The target is an FkbM family methyltransferase from Rhodobacterales.

Target sequence: MARYEVHGVKLRVPGKAMNAGLRQALENGNYEWNERLALTRHVTPEDRVLDIGAGVGFISSIAAQAVGGAQVVSVEASPLLQEVLRSNLDDNGAQAARLVHAAVVPDSHDGETVTFAVTGAFWASALAGHETGKAEIVTVPAVKLSALLEAHQPTIVVMDVEGAEVEFCEQDWPACVRLLILEIHTSKYPPAVVKRIFDGFSAQGFTIMPWGTRGEVITLQRVYDESGAVLR

Starting binder: SAEALAKARAKIKAAMKELSKEAKAAVKKGSSKKAFKRVLKKLIRVIVNAPPPLKPFARRRAPGLREELFDGYEKTFGVTLTVADID

All structures and binding effects here come from computed models of the complex, not from measurement.

Problem: The starting binder is the first template, the design on which a trial is built and against which it is judged. What does the substitution D87Q do at its C-terminus?

Solution: Predicted binding is stronger. Asp87 has no lasting contact, whereas Gln87 hydrogen-bonds to the backbone of target Gln65 and Ala66. An amide can donate hydrogen bonds and a carboxylate cannot, which may explain the gain. D87Q is carried forward.

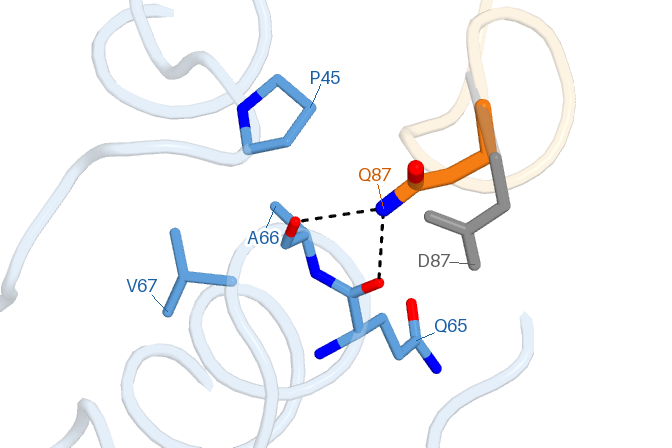
D87Q, with the old side chain gray, the new one orange, and target Pro45, Gln65, Ala66 and Val67 blue. The close-ups each come from a single predicted structure, whose polar contacts are dashed; only those that persist from model to model count as bonds in the text.

Problem: How does V83L, in the binder's C-terminal loop, fare?

Solution: The calculation strongly favors it. Val83 rests against target Gln65 and Ala66. Leu83 keeps these, reaches target Thr40, Val43 and Ile62, and adds a backbone hydrogen bond to Gln65. The longer side chain seems to fill this patch more fully, and V83L joins the template.

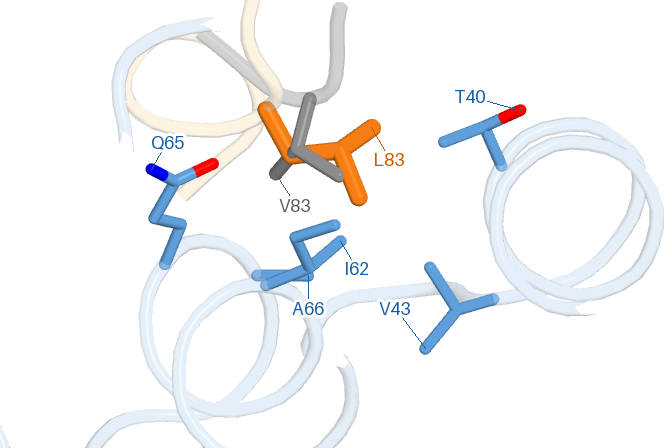
V83L among target Thr40, Val43, Ile62, Gln65 and Ala66.

Problem: R66D reverses a charge in binder helix 3. What follows?

Solution: Predicted binding is far weaker. Arg66 hydrogen-bonds to the backbone of target Thr40, Arg41 and Val43 and lies against Arg41 and His42. Asp66 instead meets target Trp211, and the binder shifts. Aspartate probably fails because it cannot donate to backbone carbonyls. Arg66 stays.

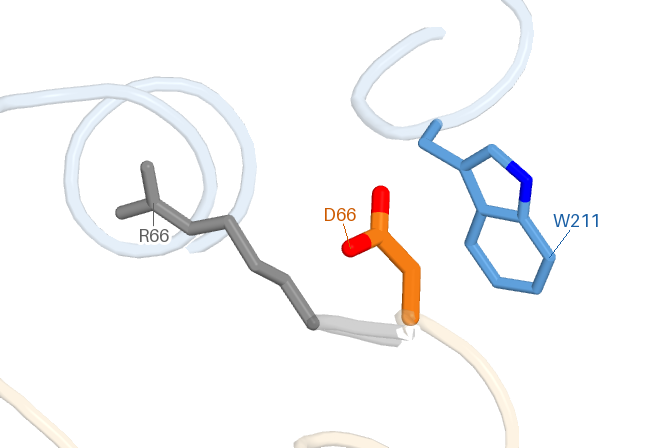
R66D near target Trp211, with the old binder laid onto the new pose.

Problem: What is the effect of K55N, also in helix 3?

Solution: It is predicted to be highly deleterious. Lys55 forms a salt bridge with target Glu46, and with Asn55 the binder cannot be placed reliably. A short, neutral side chain presumably cannot replace that charge pair.

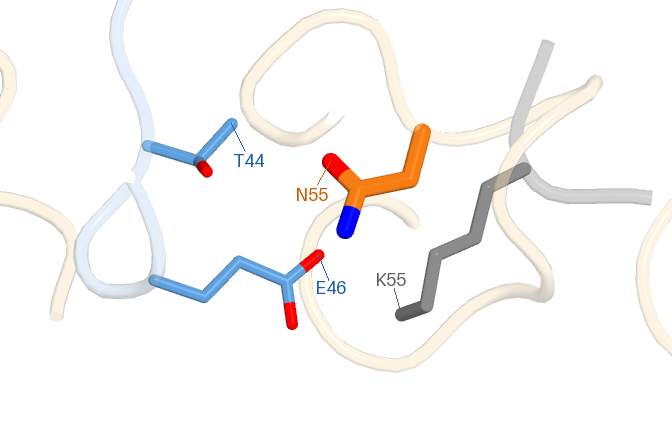
K55N near target Thr44 and Glu46, with the variant laid onto the template's pose.

Problem: K11E reverses a charge in binder helix 1. How does it compare?

Solution: The substitution is predicted to be neutral. Neither Lys11 nor Glu11 consistently touches the target, so the charge appears to matter little. The template is unchanged.

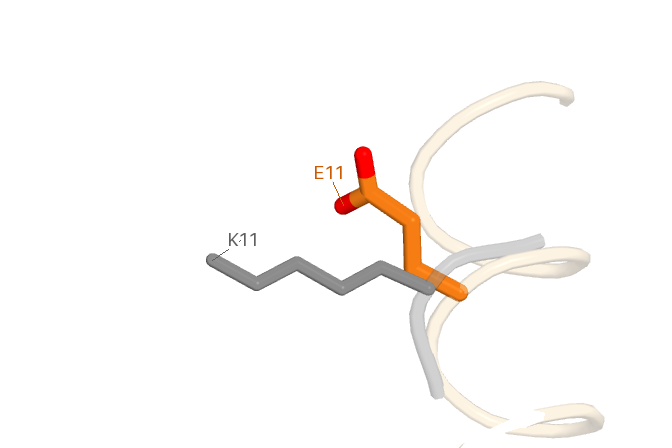
K11E, with no target residue close enough to draw.

Problem: What does V48G do in binder helix 2?

Solution: It is strongly disfavored by the calculation. Val48 only grazes target Thr44, Pro45 and Glu46, and Gly48 grazes Glu46 alone. Among other shifts, binder Thr80 loses target His7, and binder Leu83 loses target Thr40. Valine's light contacts hardly explain so large an effect; glycine may also loosen the helix.

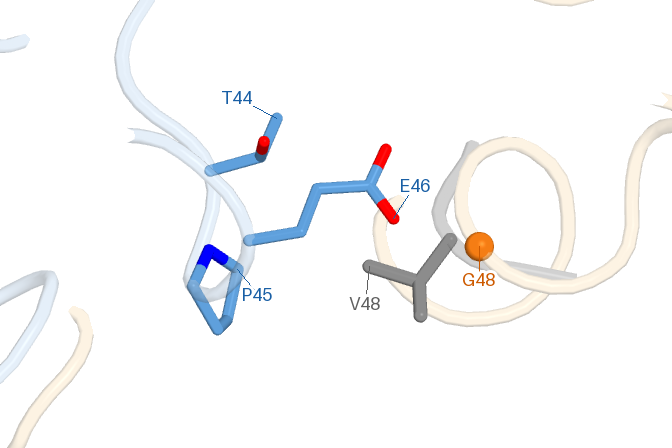
V48G beside target Thr44, Pro45 and Glu46.

Problem: I86E places a charge in the binder's terminal loop. What results?

Solution: Predicted binding is about the same. Ile86 lies against target Pro45 and Ala66, while Glu86 finds no regular partner, so that packing seems dispensable. The template keeps Ile86.

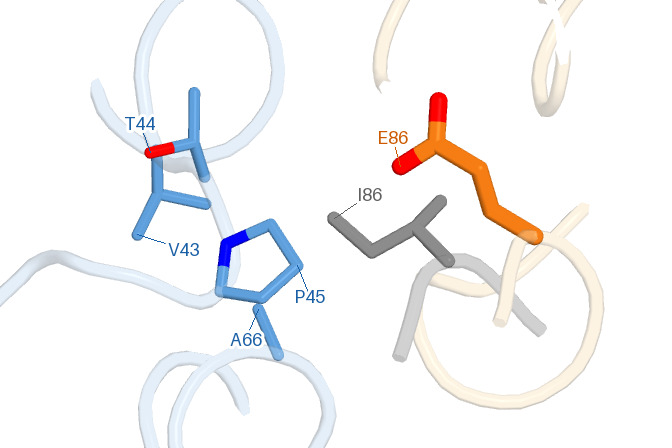
I86E near target Val43, Thr44, Pro45 and Ala66.

Problem: And what of I86F at the same position?

Solution: Here predicted binding is weaker. Phe86 retains target Ala66 but loses Pro45. Since glutamate gives up both without penalty, the ring's bulk is a likelier cause than the lost contact.

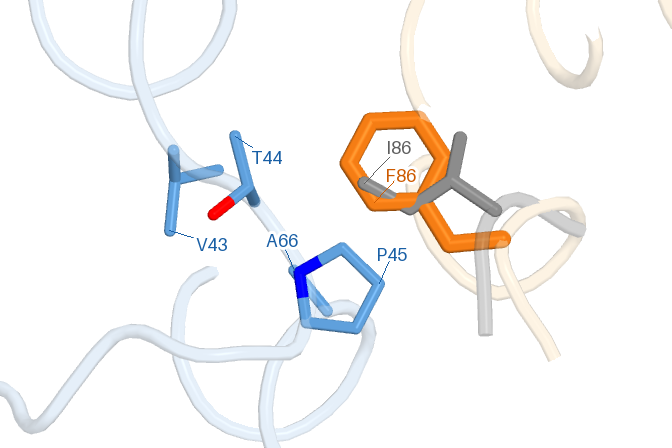
I86F near target Val43, Thr44, Pro45 and Ala66.

Problem: This trial combines R59L and P63E in helix 3 with the terminal Q87N. How does it fare?

Solution: The calculation strongly disfavors it and finds no dependable binding arrangement. In the template, Arg59 pairs with target Glu46, Pro63 sits against target His42 and Trp211, and Gln87 bonds to the backbone of target Gln65. Disturbing any of these could contribute, and the trial cannot separate them.

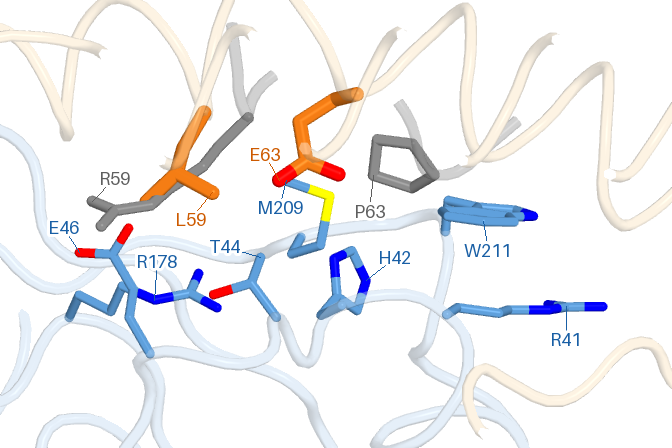
R59L and P63E, with target residues including His42, Glu46, Arg178 and Trp211.

Problem: What happens when T80A removes a hydroxyl from the terminal loop?

Solution: The predicted effect is neutral. Thr80 touches and hydrogen-bonds to target His7, and Ala80 keeps the contact without the bond. That bond apparently adds little. Thr80 remains in the template.

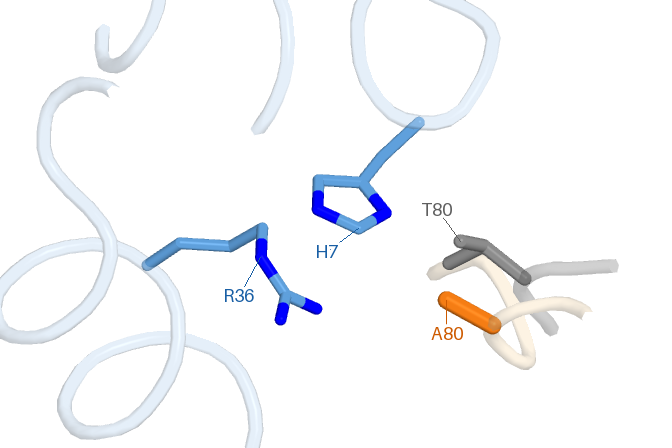
T80A beside target His7 and Arg36.

Problem: How do K11E in helix 1, P63Q in helix 3 and L83V in the terminal loop perform together?

Solution: The set is predicted to be beneficial, and all three enter the template. Position 11 still makes no lasting contact. Gln63 meets target Met209, whereas Pro63 meets His42 and Trp211. Val83 keeps only target Gln65 and Ala66 from leucine's wider patch. Elsewhere, binder Arg66 and Phe70 gain contact with target Trp211, though Arg66 loses its bond to target Thr40.

K11E alone is neutral and L83V undoes an earlier predicted gain, but P63Q is never tried alone, so the credit belongs to the combination.

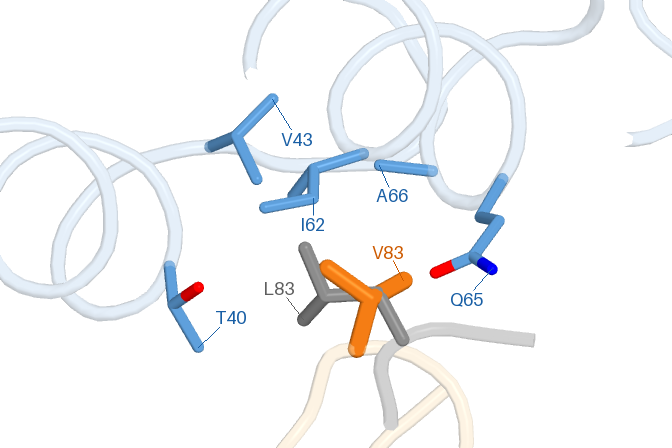
L83V among target Thr40, Val43, Ile62, Gln65 and Ala66.

Problem: What comes of combining I44A in helix 2, R66K in helix 3 and L81R in the terminal loop?

Solution: Predicted binding is much weaker, and the binder's placement becomes uncertain. In the template, Ile44 covers target Thr44 and Pro45, Arg66 bonds to the backbone of target Arg41 and touches Trp211, and Leu81 brushes target Arg36 and Thr40. Lost packing, altered hydrogen bonding or repulsion from target Arg36 could each be responsible.

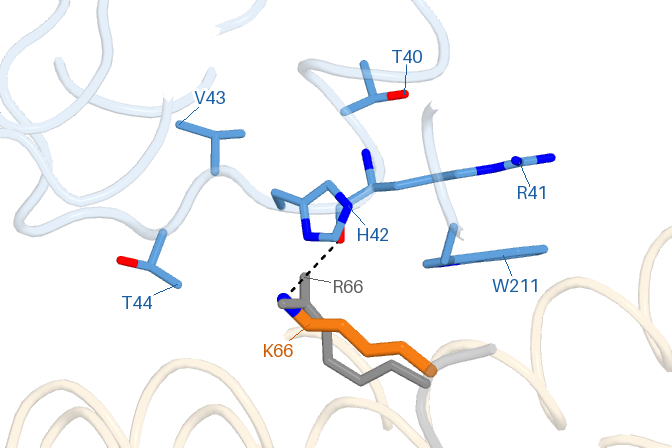
R66K with target Thr40 through Thr44 and Trp211.

Problem: How does I47K, in binder helix 2, compare with the template?

Solution: It is predicted to be severely deleterious, and no trustworthy complex emerges. Ile47 makes only glancing contact with target Glu46, so the contacts do not explain this. Isoleucine may help support the binder's own fold.

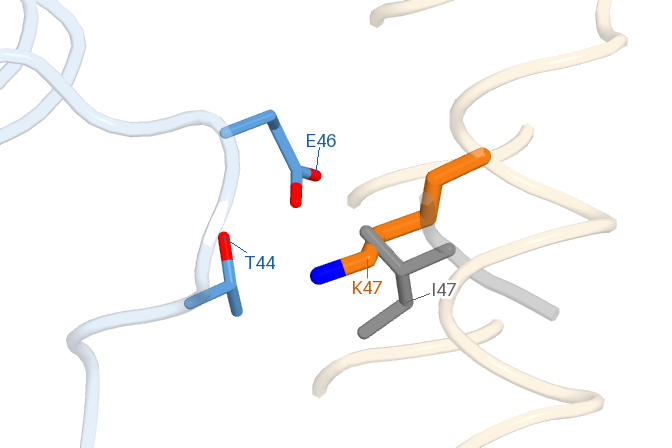
I47K near target Thr44 and Glu46.

Problem: P56V, R59A and F70Y all fall in helix 3. What is their joint effect?

Solution: They are strongly disfavored by the calculation. Val56 preserves proline's contact with target Tyr224. Tyr70 keeps phenylalanine's contacts with target Thr40, Arg41 and Trp211 and adds a hydrogen bond to the Thr40 backbone. Ala59, however, loses the salt bridge to target Glu46, a plausible cause that this trial does not isolate.

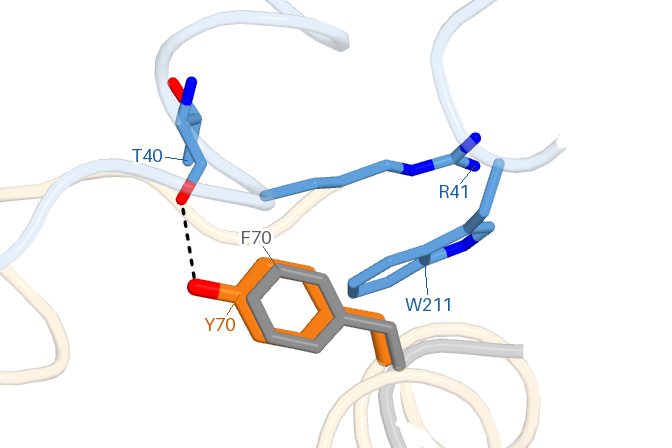
F70Y beside target Thr40, Arg41 and Trp211.

Problem: What follows from R9H in helix 1, P53N in helix 3 and L81E in the terminal loop?

Solution: Predicted binding is far weaker. His9 loses arginine's faint contact with target Glu226. Asn53, like proline, skims target Ser227 and Gly228, and now Glu226 too. Glu81 brushes target Arg36 but no longer Thr40. Binder Thr80 also leaves target Trp33 and Leu37, while binder Arg66 gains hydrogen bonds. These mixed changes offer no clear explanation.

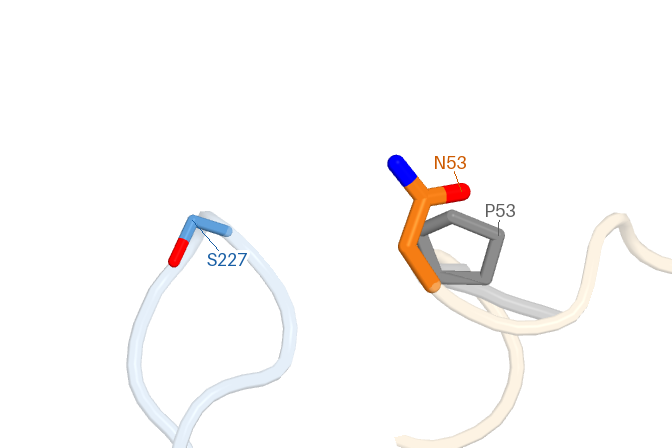
P53N near target Ser227.

Problem: What does Q87D do at the C-terminus of the present template?

Solution: The calculation disfavors it. Gln87 here bonds to the backbone of target Val43 and rests against Pro45 and Ala66, whereas Asp87 holds none of these. As in the first trial, this backbone-lined site seems to suit an amide better than an acid.

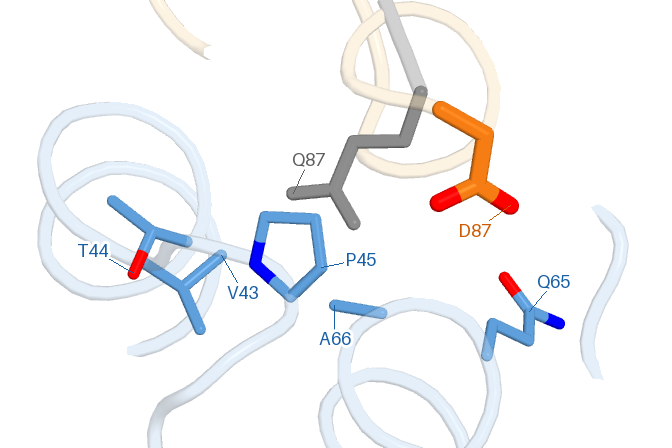
Q87D near target Val43, Thr44, Pro45, Gln65 and Ala66.

Problem: How does R59L, in helix 3, fare on its own?

Solution: It is predicted to be highly deleterious. Arg59 forms a salt bridge with target Glu46 while lying against the like-charged target Arg178. Leu59 still touches Arg178 but cannot form the bridge, which suggests that the attraction outweighs any repulsion.

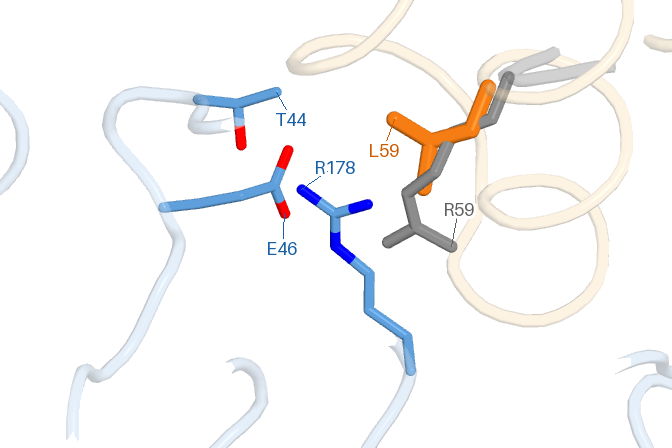
R59L beside target Thr44, Glu46 and Arg178.

The best design overall carries K11E, P63Q and D87Q, with valine again at position 83. Its interface is modelled with confidence, and its predicted binding is far stronger than that of the starting binder.

Final binder: SAEALAKARAEIKAAMKELSKEAKAAVKKGSSKKAFKRVLKKLIRVIVNAPPPLKPFARRRAQGLREELFDGYEKTFGVTLTVADIQ

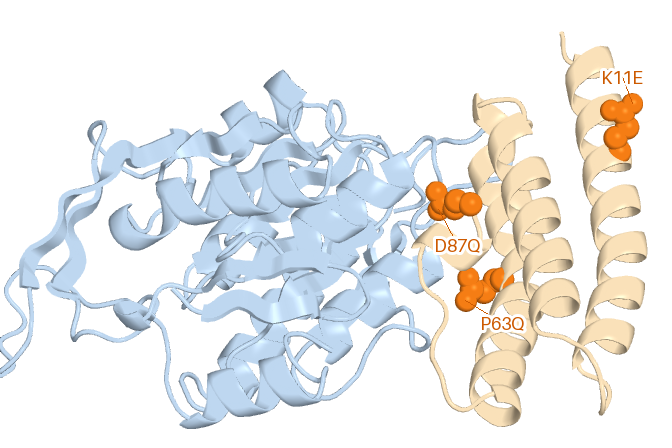
The final complex, with the target pale blue, the binder pale orange, and the K11E, P63Q and D87Q side chains as orange spheres.

Against this target, the predictions favor long, positive side chains at binder positions 55 and 59 to pair with target Glu46. They also favor hydrogen-bond donors facing the target's backbone, supplied by Arg66 and Gln87. Around these, binder Ile44 and Val48 cover target Pro45, and binder Phe70 lies against target Thr40, Arg41 and Trp211, although positions 44 and 70 are never varied alone. At position 83, leucine is favored as a single substitution, while valine serves in the best design alongside Glu11 and Gln63.

Binder positions 11, 80 and 86 tolerate some change. The predictions argue against removing either positive charge beside target Glu46, and against giving the binder aspartate at 66 or 87, glycine at 48, lysine at 47 or phenylalanine at 86.